Designing a helical minibinder for a bacterial VOC domain-containing protein

The chemical problem at this site is how to cover exposed methionine and phenylalanine side chains, spread over strands and flexible loops, without stranding the polar groups among them. The target is a bacterial VOC domain-containing protein, and the binder is a helical miniprotein of 65 residues. All structures here are modelled, and each outcome rests on a computed assessment of the interface rather than a measurement.

Target sequence: MRPPVAPYLTVSPAMAAIAYYVSVFGARQKAIMPAFDGVRIMHCELEINGGSVMLADAFSEFGHTRVPLPGELATASVSLEYAEAKMVDDIFAKATGLGAKGETNPVNSFWGTRVATFRDPFGHRWILNAPIA

Starting binder: RTRNERKLARLAQAVVGLFAQDPLPSAAEIKELQRILKDGHEAVKRGESPDDSIEDFERLVRRRQ

Here is the predicted structure of the unmutated complex.
């Protein structure tokens, strides 16, 4: 069953983004539609942490999207909820080790969660959360 | 955006829409979808309607039933 809401990210190159999200989040590819140019991806669905995240390259020919620009503030973020605090630390380390820019290193918040945030190499912002206990 | 460009954008959306349904397109269907979109894109670049590509897409969908 498809979730009623899912983020749809514009990335470039999308094949590199897929590989990154597989490595960092253990994403599982559910579907893929390559473009006719043999390089770009028109649609990809990934399962991440039991939810769906979709992505595609930008297509000026057909579409209404662009990739995030270097240095721009994020206008949206994908928030991930994990069962254990260790997962926040492990995922943040993988993300930054593979080229993400950390914003908030893993830390225990005063409201009782382990939190980290980062900008991935494709310009998208991620928020990792887990309960401390 | 011209009428033909809007038709092409809707065709691209419809192609992506097949991936919300089971069964997912096969490898052969994906190659046909790529050709359909390429042909439509080239027609619109020539100032022509992508209607032939839209019809090809509709035939593909009917075969999937």
């Amino acid at each position: 069953m498809r979730p009623p809401v899912a983020p749809y990210l514009t990335v470039s190159p999308a094949m590199a983004a897929i590989a990154y999200y597989v490595s960092v989040f253990g994403a599982r590819q559910k579907a893929i539609m390559p473009a006719f140019d043999g390089v770009r991806i028109m649609h990809c669905e990934l399962e991440i942490n039991g939810g769906s995240v979709m992505l595609a390259d930008a297509f000026s020919e057909f579409g209404h999207t662009r990739v995030p620009l270097p240095g721009e503030l994020a206008t949206a973020s994908v928030s991930l909820e994990y069962a254990e605090a260790k997962m926040v630390d492990d995922i943040f380390a993988k993300a930054t080790g593979l080229g993400a820019k950390g914003e908030t290193n893993p830390v225990n918040s005063f409201w009782g969660t382990r939190v980290a945030t980062f900008r991935d190499p494709f310009g998208h912002r991620w928020i990792l959360n887990a309960p401390i206990a | 955006r011209t009428r033909n460009e809007r038709k092409l954008a809707r065709l691209a959306q419809a192609v992506v829409g097949l991936f919300a349904q089971d069964p997912l397109p096969s490898a052969a269907e994906i190659k046909e979808l790529q050709r359909i979109l390429k042909d439509g894109h080239e027609a619109v670049k020539r100032g022509e309607s992508p209607d032939d590509s839209i019809e090809d897409f509709e035939r593909l969908v009917r075969r999937r039933q």

At the start, L8, A9 and A12 in the binder's first helix lie against target F62, while V15, V16 and F19 meet the strands carrying target A31, I32, M33 and H43. The second helix runs over target M33 through F36 and reaches M42. Each step is made on the best design so far and compared with it.

The first step is A9P/A20G, and the predicted effect is negative. Both mutations fall in the binder's first helix. P9 still touches target F62, and G20 grazes target R2 as alanine did, so the contacts explain little. Proline and glycine both tend to destabilize helices, and either could be responsible. The starting design stays.

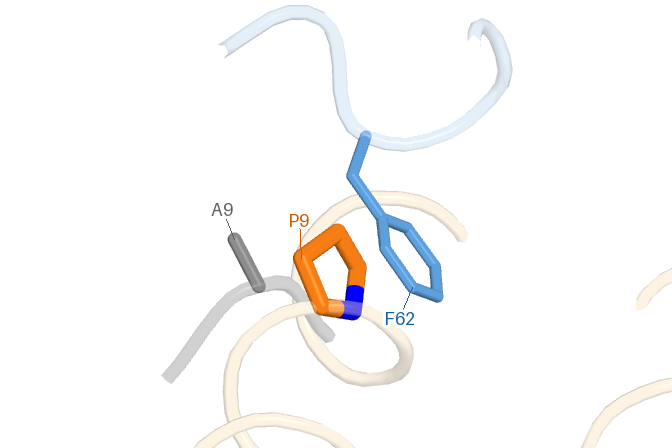
A9P beside target F62, with the old side chain in gray, the new one in orange and the target's residues in blue. Only one of the repeated predictions is pictured each time, with dashes for its possible hydrogen bonds; only those that persist from model to model count as bonds in the text.

With L37M, in the second helix, computed binding goes up. Leucine touches target F36 and M42; methionine keeps both and also reaches F62, while binder V15 picks up target M42. A longer, unbranched side chain probably threads between these hydrophobic groups more easily. M37 is carried forward.

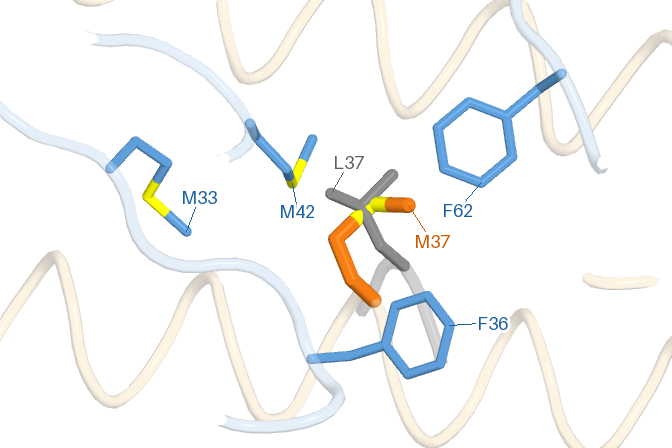
L37M with target M33, F36, M42 and F62.

A20Q/Q21Y is computed to be favorable. At the end of the first helix, Q20 lies against target R2 as alanine did, now offering an amide that can accept a hydrogen bond. In the following loop, Y21 brushes target M1, where glutamine had no lasting contact. Binder I30 and Q34 lose their packing against target P34. The gain may come from the target's N-terminus, but it cannot be assigned to either mutation alone. Both are kept.

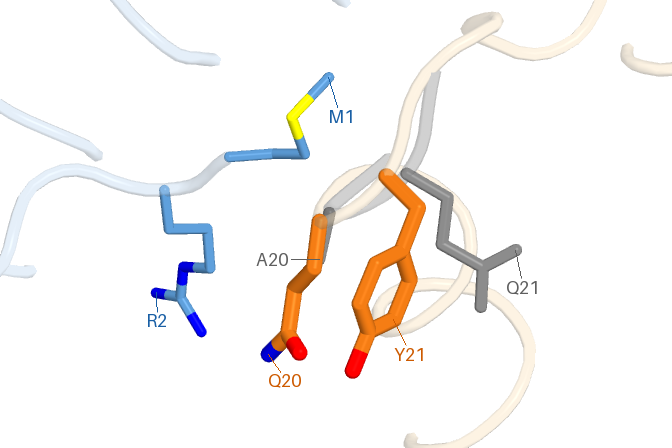
A20Q/Q21Y with target M1 and R2.

For H41V/F57H, the predicted effect is positive. In the second helix, histidine touched target F36, whereas V41 touches both F36 and F62, a plausible setting for a compact nonpolar group. Position 57, in the third helix, stays clear of the target before and after, and binder V15 loses target M33 and M42. The contacts point toward V41, although H57 could act through the fold. The pair joins the best design so far.

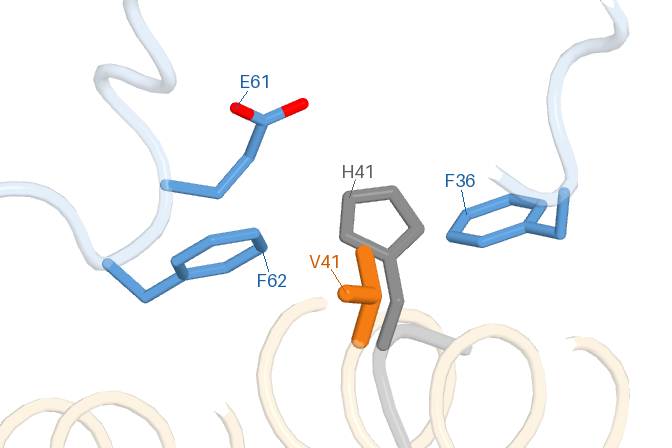
H41V with target F36, E61 and F62.

Computed binding goes down sharply with A9K/L33V. Binder A9 had rested against target F62, and L33, in the second helix, against target M33; the variant cannot be placed reliably. Lysine brings bulk and charge beside an aromatic ring, while valine is shorter and less suited to a helix. Either could do the damage, and neither is kept.

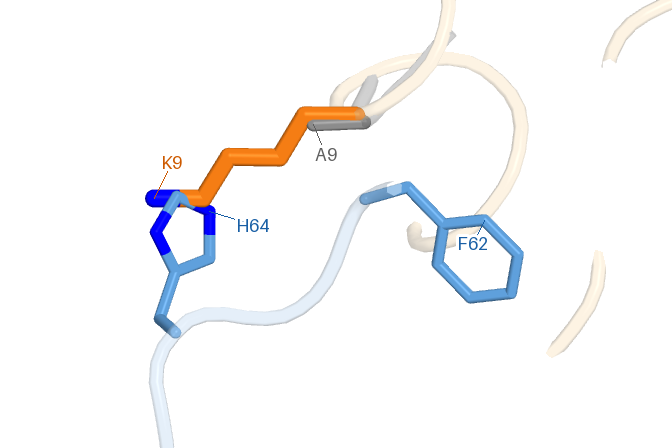
A9K near target F62 and H64, with the variant laid onto the earlier design's pose.

L33K is computed to be strongly unfavorable. The binder adopts a different pose, in which K33 has left target M33 and only skims target M15. A charged group is presumably a poor replacement for leucine against methionine, so L33 stays.

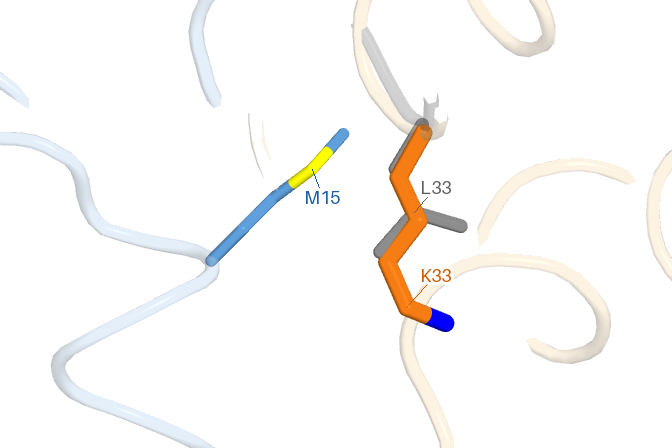
L33K near target M15, with the old binder laid onto the new pose.

The predicted effect of M37E/K38E is strongly negative. Binder M37 had joined target F36, M42 and F62, with K38 also lying against F36, and now no dependable arrangement emerges. Putting carboxylates into this hydrophobic patch would carry a heavy cost in lost hydration, though their separate roles are unknown. The pair is discarded.

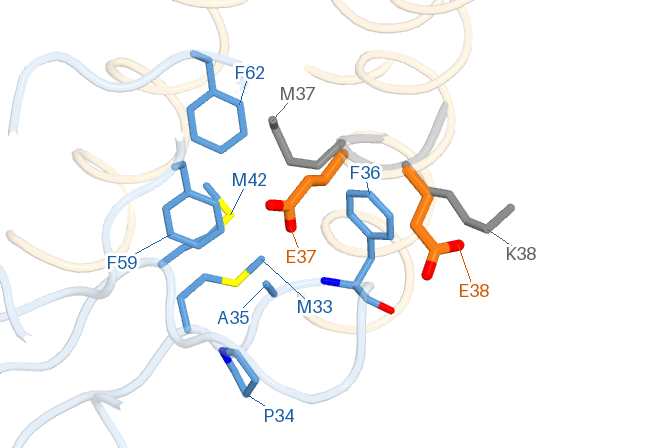
M37E/K38E near target F36, M42 and F62, with the variant laid onto the earlier design's pose.

L24W, in the loop between the first two helices, sends computed binding far down. Leucine had touched target A31, but with tryptophan the binder's position becomes uncertain. The large, rigid ring may not fit against this strand. L24 is retained.

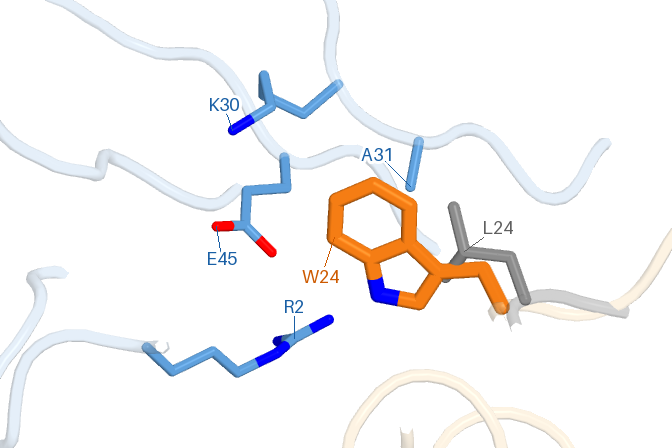
L24W with target R2, K30, A31 and E45.

Next comes Q20G/D22E, which is computed to be unfavorable. In the best design so far, Q20 hydrogen bonds to target R2 and loop residue D22 touches target M1. Glycine only grazes R2, and E22 makes no persistent contact. Binder Q34 also loses its hydrogen bond to target P34 and its contact with F36, although some packing around target M33 and P34 returns. A looser hold on the target's N-terminus is a reasonable explanation, with neither mutation isolated. Both are dropped.

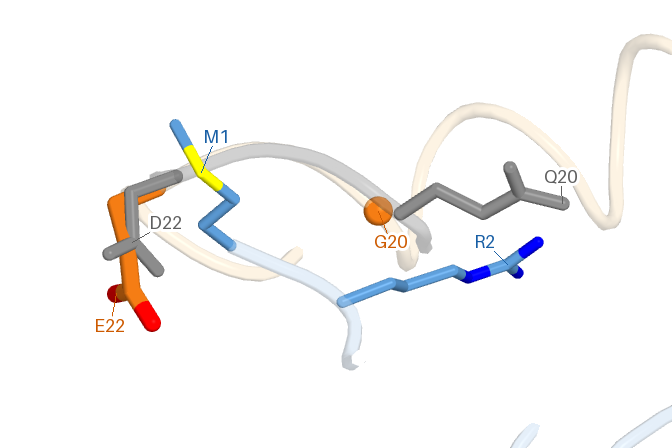
Q20G/D22E with target M1 and R2.

Q34R/K38H has a large negative predicted effect. Binder Q34 had hydrogen bonded to the backbone of target P34 and, like K38, lain against F36. The variant has no trustworthy placement. Arginine may be unable to reproduce the amide's geometry, or histidine may cover the ring less well than lysine's long aliphatic stem. The earlier residues remain.

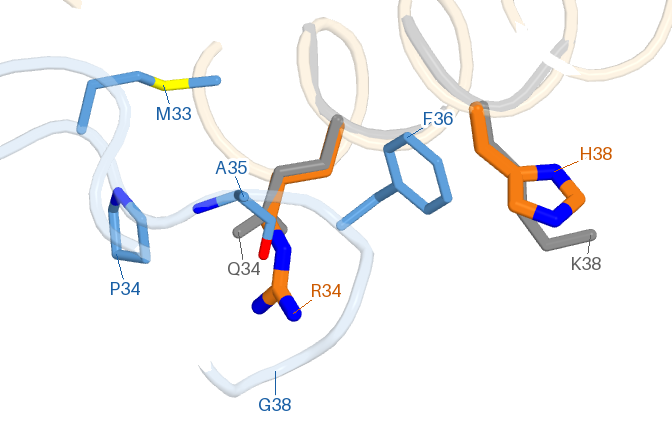
Q34R/K38H near target P34, A35 and F36, with the variant laid onto the earlier design's pose.

With F19L, in the first helix, computed binding goes down. Leucine keeps phenylalanine's contacts with target I32, M33 and H43 and even adds A31, so the list of neighbors does not explain the loss. A broad, flat ring may simply fill this surface better. F19 stays.

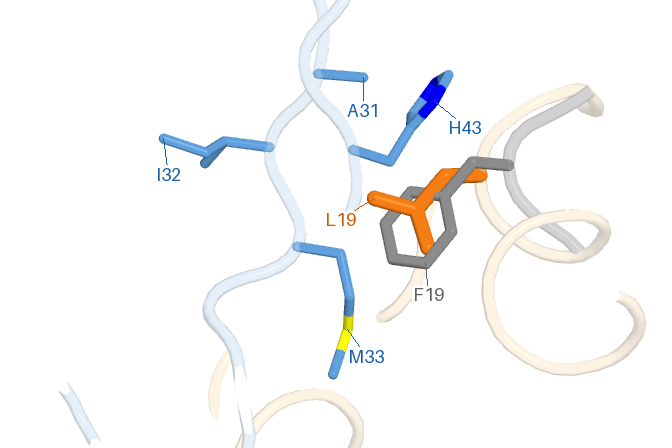
F19L with target A31, I32, M33 and H43.

L33F is computed to be unfavorable. Phenylalanine meets target M33 just as leucine does, leaving no missing contact to blame. Shape may matter here as well as hydrophobicity, and leucine is kept.

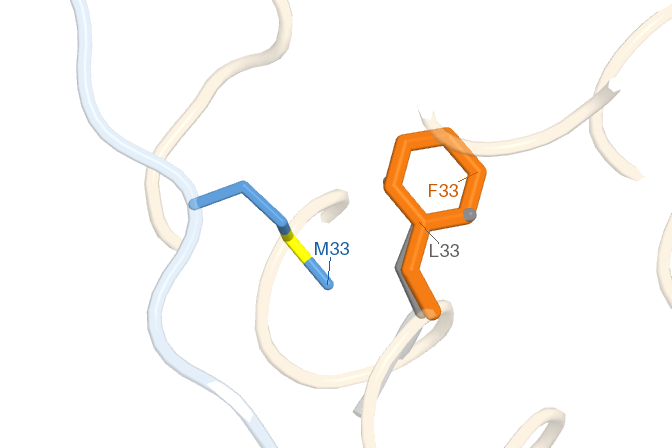
L33F beside target M33.

For L33Y, the predicted effect is strongly negative. Tyrosine makes only glancing contact with target M33, and although binder F19 gains target A31, the variant is set aside. Together with the lysine and phenylalanine results, this suggests that position 33 tolerates a ring poorly and a polar or charged tip even less.

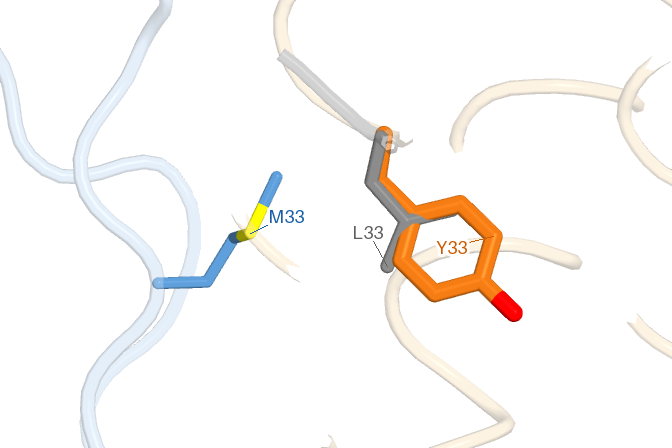
L33Y beside target M33.

Computed binding goes down with R1Q, at the binder's N-terminus. Arginine hydrogen bonds to the backbone of target S60 and G63 and lies against F62, whereas glutamine forms no lasting contact. Arginine's reach and multiple hydrogen bond donors probably suit the carbonyls of this loop. R1 is retained.

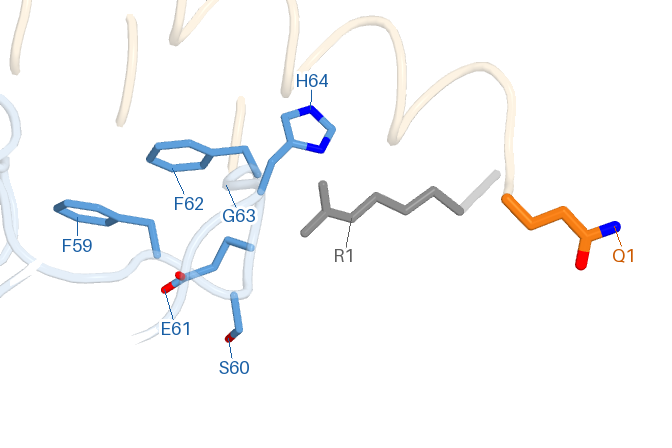
R1Q with the target loop from F59 to H64.

F19V is computed to be highly unfavorable. In place of phenylalanine's contacts with target I32, M33 and H43, there is no reliably positioned complex. Valine is smaller than leucine and fares worse, consistent with a need for bulk here, though its weaker helix preference may contribute. The design keeps F19.

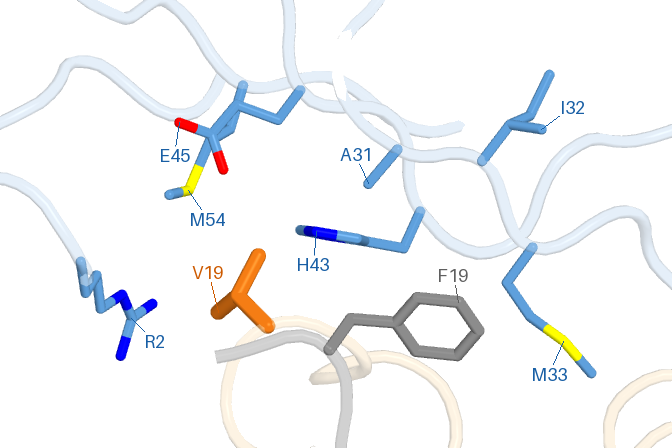
F19V near target A31, I32, M33 and H43, with the variant laid onto the earlier design's pose.

M37L restores the starting residue, and computed binding goes down steeply. Leucine keeps target F36 and M42 but falls short of F62. Binder R1 also loses its packing against target F62, V16 loses target M42, and L33 loses target M33. New contacts from binder Q34 to target A35 and from V41 to target E61 do not compensate. This agrees with L37M and suggests that methionine helps seat the surrounding interface, so it stays.

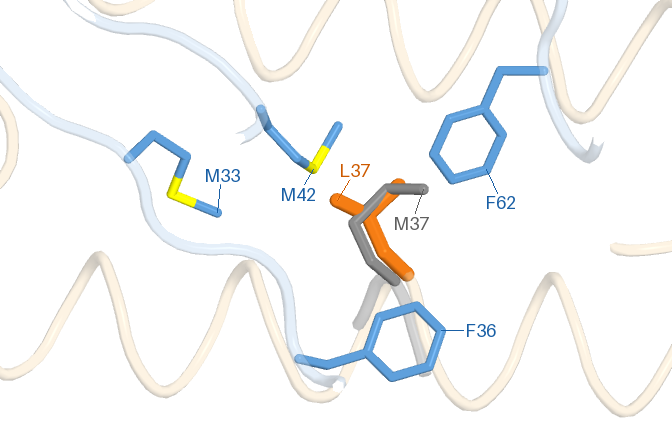
M37L with target M33, F36, M42 and F62.

The predicted effect of A9L/L33V is strongly negative. Binder A9 and L33 had touched target F62 and M33 respectively, and the variant finds no dependable binding position. Leucine may crowd F62, but this failure shares L33V with A9K/L33V, so valine alone could account for both. Neither mutation is kept.

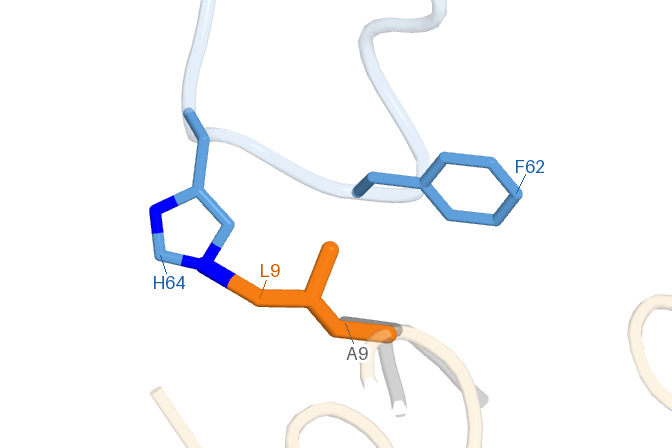
A9L with target F62 and H64.

The best design overall carries A20Q/Q21Y/L37M/H41V/F57H. Its predicted binding is far better than that of the starting design, and its interface is modelled with confidence.

Final binder: RTRNERKLARLAQAVVGLFQYDPLPSAAEIKELQRIMKDGVEAVKRGESPDDSIEDHERLVRRRQ

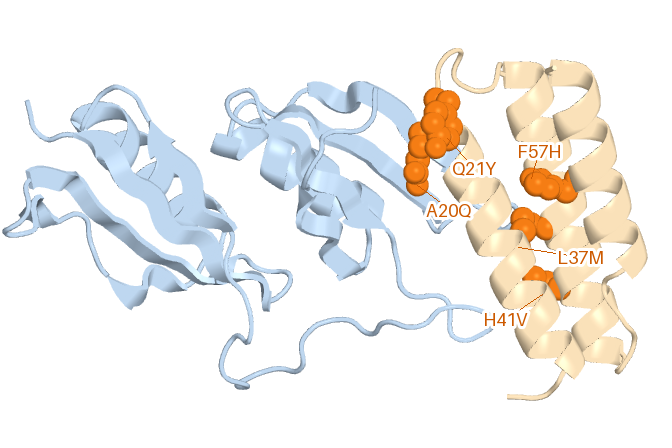
The final complex, with the target in pale blue, the binder in pale orange and the side chains that differ from the start as orange spheres.

The predictions favor a binder that covers this target's hydrophobic groups with closely fitted side chains. Binder position 37 does best with a flexible methionine spanning target F36, M42 and F62, position 19 with phenylalanine over target I32, M33 and H43, and position 33 with leucine against target M33. Leucine at 24 suits target A31. Valine at 41, beside target F36 and F62, and alanine at 9, beside F62, also belong to the favored design, although both were varied only in pairs.

Around the rim, the predictions favor arginine at binder position 1 for the backbone of target S60 and G63. With evidence only from paired mutations, they also support Q20 and D22 at the target's N-terminus, and Q34 and K38 along target P34 and F36. They argue against charged or aromatic residues at binder position 33, smaller side chains at 19, leucine at 37, tryptophan at 24, paired glutamates at 37 and 38, and, more tentatively, proline or glycine in the first helix.